An aspartate on a helix, flanked by oily side chains, is the landmark of this site on a DUF6894 domain-containing protein from Nitrobacteraceae. Every structure and binding outcome here comes from computation, not experiment.

Target sequence: MPIFHFDIADRVRLEDPVGLDCDSEHDARRTADLIARQIAIDLAGDSEPRAVVVVDEAGSEIYHAPVRA

Starting minibinder, 83 residues: MKRYYRAMLQDKKTGKLVGDREDMTLKEVIDFSKELKEKFNLKSVLSATIILKVYENGSDIADVEGKFYFTLELLYEKPVKNQ

This is the structural model for those sequences.
Amino acid sequence: MPIFHFDIADRVRLEDPVGLDCDSEHDARRTADLIARQIAIDLAGDSEPRAVVVVDEAGSEIYHAPVRA
Amino acid sequence: MKRYYRAMLQDKKTGKLVGDREDMTLKEVIDFSKELKEKFNLKSVLSATIILKVYENGSDIADVEGKFYFTLELLYEKPVKNQ
Repeated sequence: MPIFHFDIADRVRLEDPVGLDCDSEHDARRTADLIARQIAIDLAGDSEPRAVVVVDEAGSEIYHAPVRA
Repeated sequence: MKRYYRAMLQDKKTGKLVGDREDMTLKEVIDFSKELKEKFNLKSVLSATIILKVYENGSDIADVEGKFYFTLELLYEKPVKNQ
């Protein structure tokens, strides 16, 4: 199973060195959207723009899941 | 429901807690992790993977560069309404 990394990006970058095994890029995107949604609920009222960024093993940013839709 | 957390950073060699803060909102956890990242010259402390595992299991422990353990724990939740 391919490993995808899930960074938190705002004005700085919180890198995910471990990652998760995902079935596909589609599964990784769905996972990022889930995490972003939960963070958005937890941070309700915060105005700082943030995203969960999916990075593949080649280091390519393949998806950005906004925390505030 | 508003969630409150504890985060700890433990030195693996000494066993000493070099960071320990509780009763934090998730925003404060994010800010605390950035503080620890800079203080100890680390590339990563908190990640979205850790947050997911805390949502799933209530807590998570991560190895940080072979030097520390970072622990994030959900402590309690409070209603955002009048309670």

That aspartate, the target's Asp42, meets binder residues Arg3, Tyr5, Leu26 and Tyr55. Elsewhere, binder Ala48 nestles among the target's Phe6, Ile8, Ile35 and Val52, while a target loop offers the acidic Asp10, Glu15 and Asp16. Each step mutates the current lead, initially this design, and is compared with it.

Would D63S disrupt binding to the target?

Prediction: No, it enhances binding. Neither aspartate nor serine at this spot on the binder's third strand keeps in touch with the target, so the contacts don't explain the gain. D63S joins the current lead.

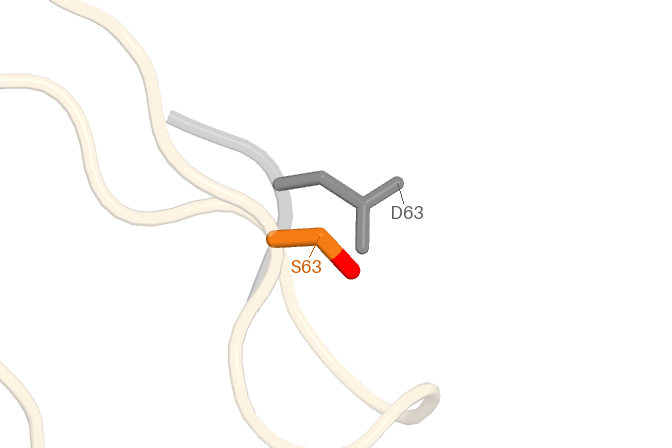
D63S, old side chain gray and new orange, with no target residue (blue in close-ups) near enough to draw. Each close-up shows one of several predicted models, with close polar atoms joined by dashes; some don't hold up in repeat predictions, and the text doesn't count them.

Does T49N improve binding?

Prediction: No, it makes binding worse. Thr49, on the binder's second helix, hydrogen-bonds to target Asp16 and rests against Leu20. Asparagine keeps these contacts and adds a bond to the target's Gly19 backbone, so the local contacts don't account for the decline.

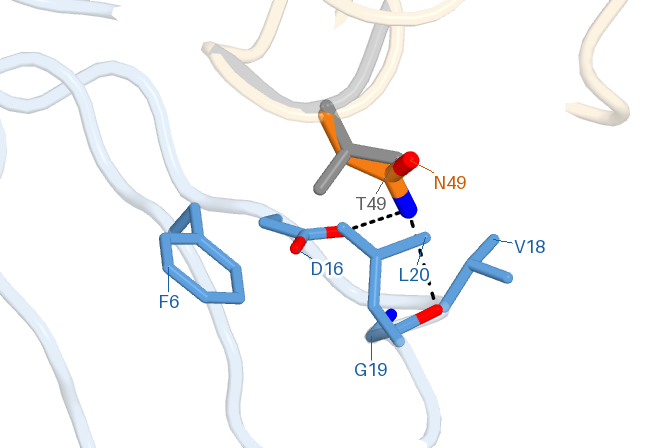
T49N beside target Asp16, Gly19 and Leu20.

Does K34Q weaken or strengthen binding?

Prediction: It weakens it sharply. Lys34, on the binder's first helix, forms salt bridges with target Asp10 and Glu48 in the current lead. Glutamine still leans on the target's Val12 but is neutral, so the missing charge is the likely cost.

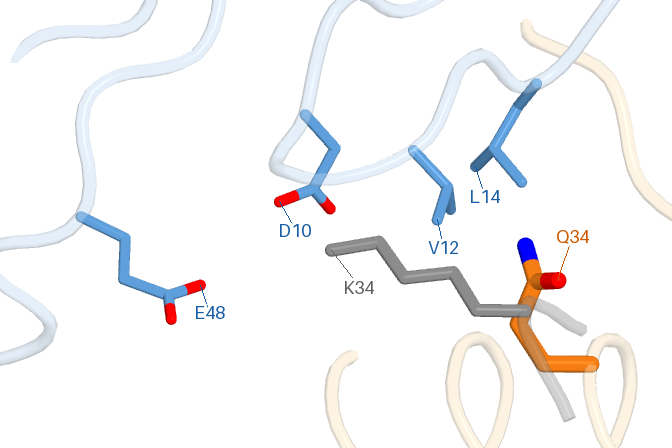
K34Q with target Asp10, Val12 and Glu48.

Up, down or flat: where does L46A take binding?

Prediction: Far down. Leu46, in a binder loop, lies against the target's Ile8 and Leu14. Alanine only grazes Leu14, probably leaving this hydrophobic patch poorly covered.

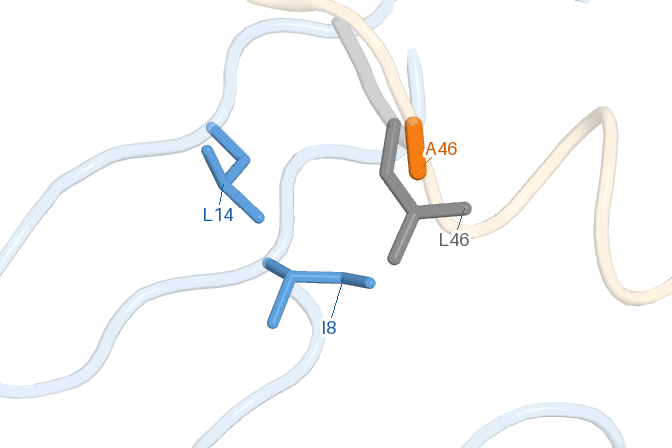
L46A facing target Ile8 and Leu14.

Is binding lower or higher after K34A?

Prediction: Much lower. Alanine gives up the salt bridges to target Asp10 and Glu48 and hardly reaches Val12 or Leu14. As with glutamine, the result suggests a need for positive charge here.

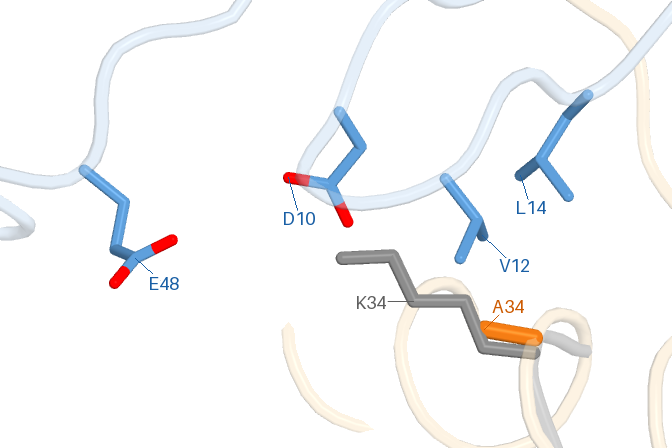
K34A near target Asp10, Val12, Leu14 and Glu48.

Would S44P disrupt binding?

Prediction: Yes, severely. The binder's loop residue Ser44 sits against target Glu15 and Pro17; proline shifts to Leu14 and Glu15, and binder Lys34 loses its salt bridge to target Glu48. Proline's ring may force an awkward shape on the loop.

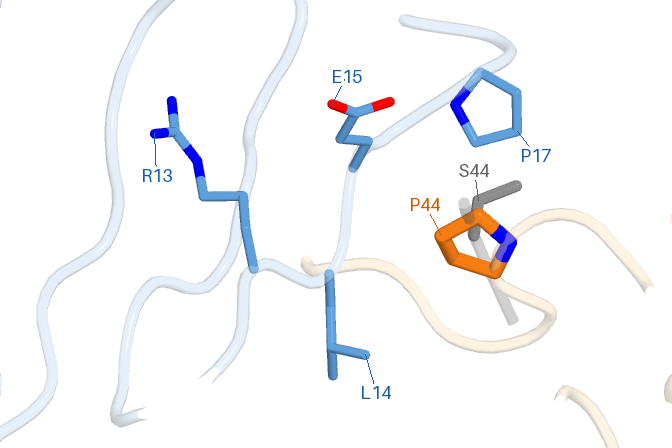
S44P alongside target Leu14, Glu15 and Pro17.

Does T49L improve binding?

Prediction: No, binding worsens. Leucine spreads across target Asp16, Val18, Gly19 and Leu20 but cannot make threonine's hydrogen bond to Asp16. Since asparagine keeps that bond and also falls short, threonine's compact, branched shape may matter.

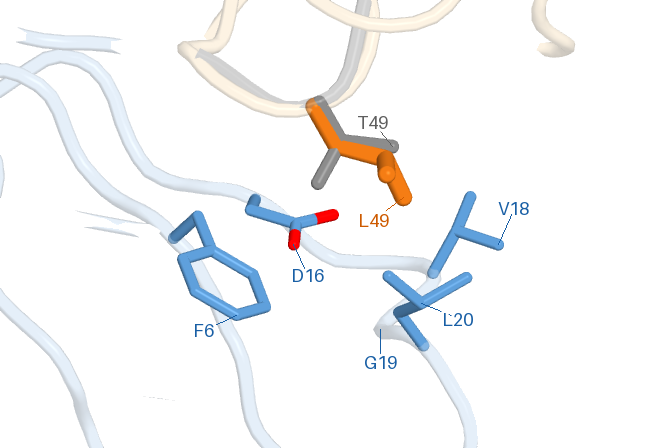
T49L among target Asp16, Val18, Gly19 and Leu20.

Does K34N weaken or strengthen binding?

Prediction: It weakens it greatly. Short, neutral asparagine merely brushes target Val12 and Leu14, and lysine's salt bridges are again gone. The backbone hydrogen bond between binder Ala48 and target Phe6 disappears too.

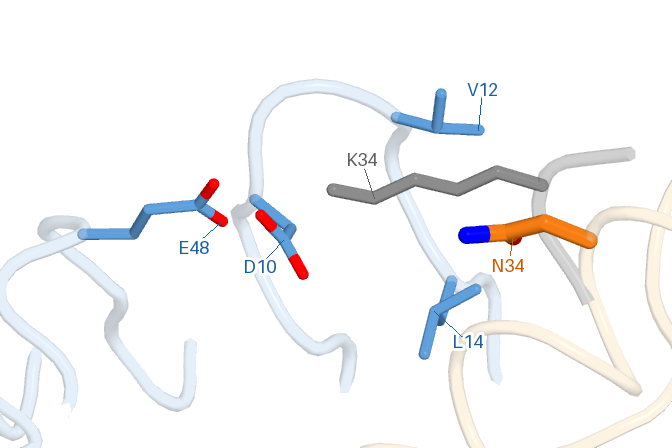
K34N with target Asp10, Val12, Leu14 and Glu48.

Up, down or flat: how does R3K affect binding?

Prediction: Up. On the binder's first strand, arginine's salt bridge with target Asp42 gives way to simple packing by lysine, while binder Lys2 gains a hydrogen bond to the Asp42 backbone. The slimmer side chain may let the strand settle more favorably. The current lead becomes R3K/D63S.

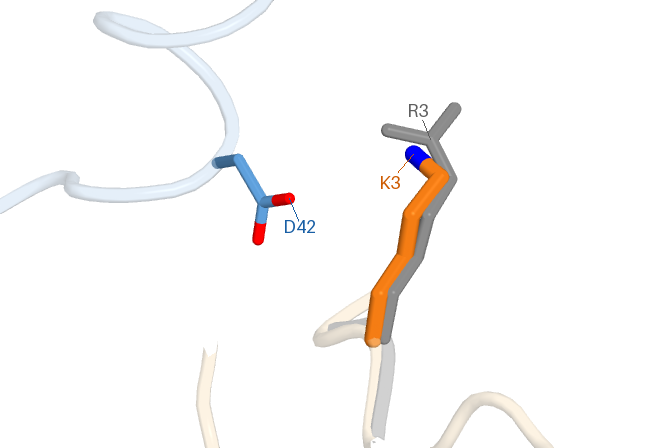
R3K next to target Asp42.

Is binding lower or higher after S47T?

Prediction: Much lower. Serine and threonine both touch target Asp16 from this binder loop position, but the variant loses a backbone hydrogen bond between binder Lys43 and target Glu15, and binder Lys37 leaves target Val12. The added methyl group may nudge the loop out of place.

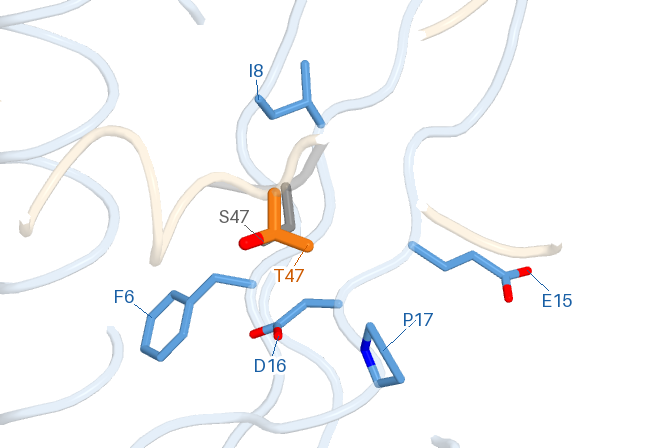
S47T beside target Glu15, Asp16 and Pro17.

Would Y55F disrupt binding?

Prediction: Yes, badly. Tyr55, on the binder's second helix, hydrogen-bonds to target Asp42 and the Gln38 backbone. Phenylalanine still rests on Gln38 but makes neither bond, and binder Lys2 and Lys3 also let go of Asp42. The hydroxyl appears to hold this corner together.

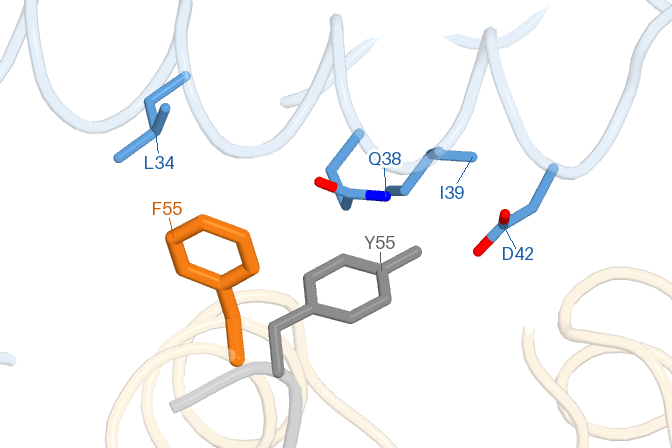
Y55F facing target Gln38, Ile39 and Asp42.

Does Y5N improve binding?

Prediction: No, it makes binding far worse. Tyr5, on the binder's first strand, lies against target Asp42 and hydrogen-bonds to it. The variant cannot be placed reliably on the target, so its contacts are unknown; asparagine may simply be too short.

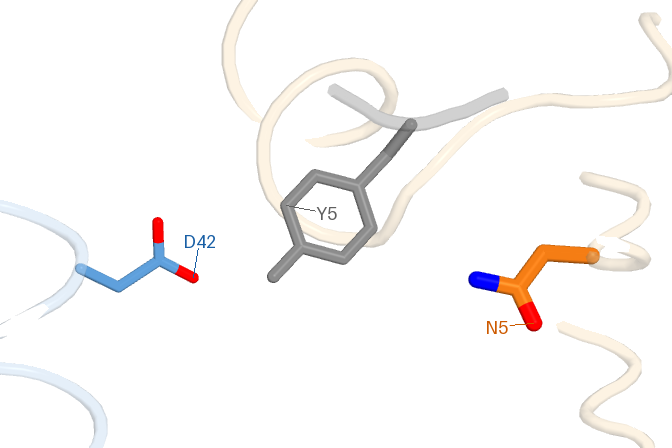
Y5N, overlaid on the earlier design's pose, near target Asp42.

Does S44Y weaken or strengthen binding?

Prediction: It weakens it. Tyrosine meets target Glu15 and Pro17 just as serine does, yet binder Lys43 loses its backbone bond to Glu15 and binder Lys37 parts from target Val12. Bulk, like proline's rigidity, may hinder the loop's fit.

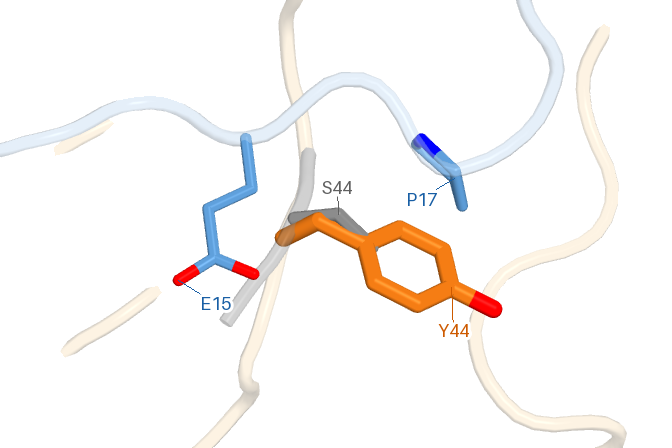
S44Y against target Glu15 and Pro17.

Up, down or flat: what does I30R do to binding?

Prediction: Steeply down. Ile30, on the binder's first helix, rests against target Arg50. The variant yields no trustworthy arrangement of the complex, so repulsion between the arginines is only a plausible guess.

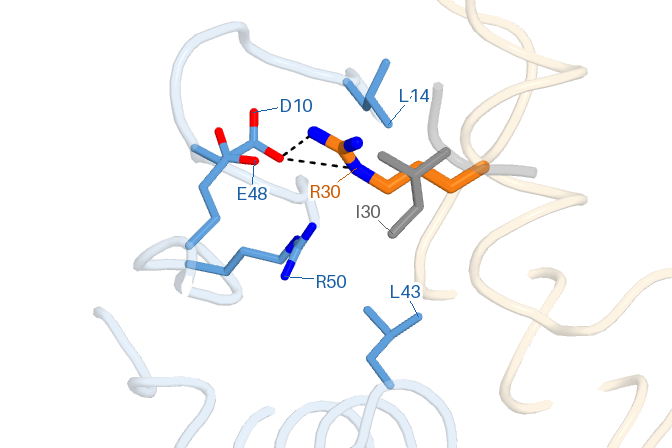
I30R with target Leu43, Glu48 and Arg50.

Is binding lower or higher after L46F?

Prediction: Lower. Phenylalanine keeps leucine's contact with target Ile8 but drops Leu14, and binder Tyr55 loses its bond to the target's Gln38 backbone. A flat ring, though hydrophobic, seems a poorer match for this patch.

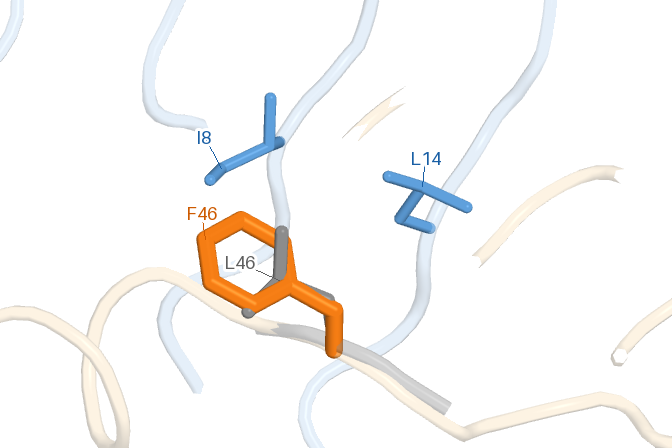
L46F beside target Ile8 and Leu14.

Would L46H disrupt binding?

Prediction: Yes, heavily. In place of leucine's packing, histidine only skims target Ile8, Leu14 and Glu15, and binder Lys43 loses its backbone bond to Glu15. Taken with alanine and phenylalanine, this polar ring suggests that position 46 needs both hydrophobicity and a leucine-like shape.

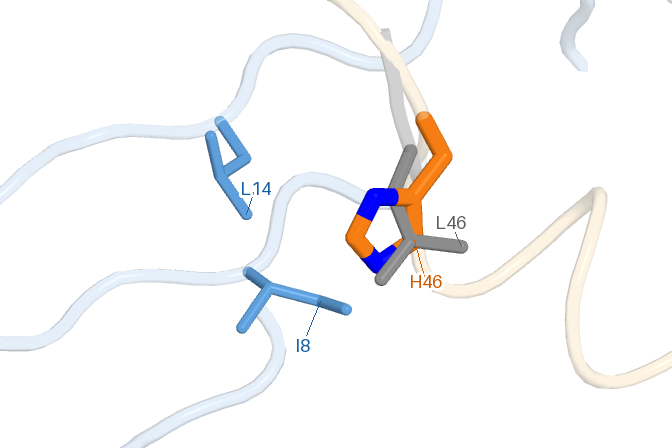
L46H near target Ile8 and Leu14.

Does S44G improve binding?

Prediction: Yes. Glycine trades serine's packing against target Glu15 and Pro17 for a faint touch on Leu14 and Glu15, but its neighbors gain. Binder Lys43 now rests on Glu15, binder Ser47 hydrogen-bonds to target Asp16, and binder Thr49 reaches target Val18. In exchange, binder Leu46 leaves target Leu14, and binder Tyr55 releases the target's Gln38 backbone. Glycine's small size and flexibility may let the loop settle in a way proline and tyrosine cannot. S44G is kept.

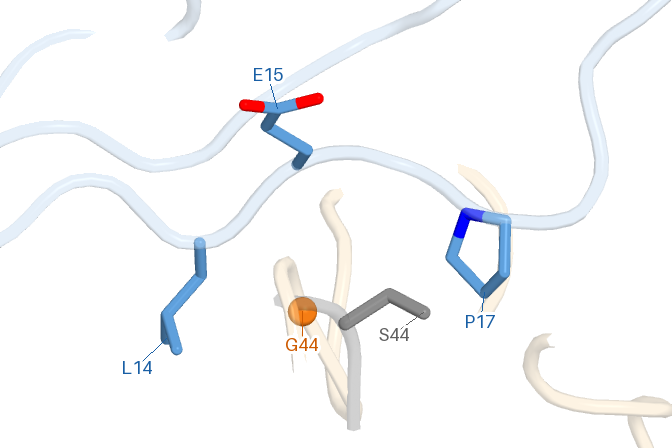
S44G alongside target Leu14, Glu15 and Pro17.

The best design overall is R3K/S44G/D63S, with a confidently modelled interface and far better predicted binding than the start.

Final sequence: MKKYYRAMLQDKKTGKLVGDREDMTLKEVIDFSKELKEKFNLKGVLSATIILKVYENGSDIASVEGKFYFTLELLYEKPVKNQ

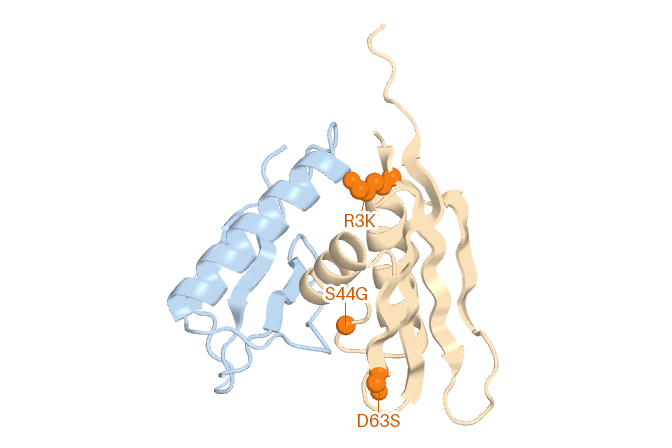
The final complex, target pale blue and binder pale orange, with side chains that differ from the start as orange spheres.

So what does this target want? Around its Asp42, the predictions favor tyrosines at binder positions 5 and 55, with the reach and hydroxyl to bond to the acid, and lysine over arginine at 3. Its Asp10 and Glu48 call for a long, positive side chain, lysine, at binder position 34. Hydrophobic packing is best served by the binder's Leu46 and Ile30. Binder Leu26, Ala48, Ile51 and Leu52 also cover oily surface, though no step tests them.

Along the target's Glu15 to Leu20 stretch, the predictions favor small binder residues: glycine at 44, serine at 47 and threonine at 49. The things to avoid in the binder are added bulk or stiffness there, a neutral residue at 34, arginine at 30, a small, polar or aromatic residue at 46, and the loss of either tyrosine facing the target's Asp42.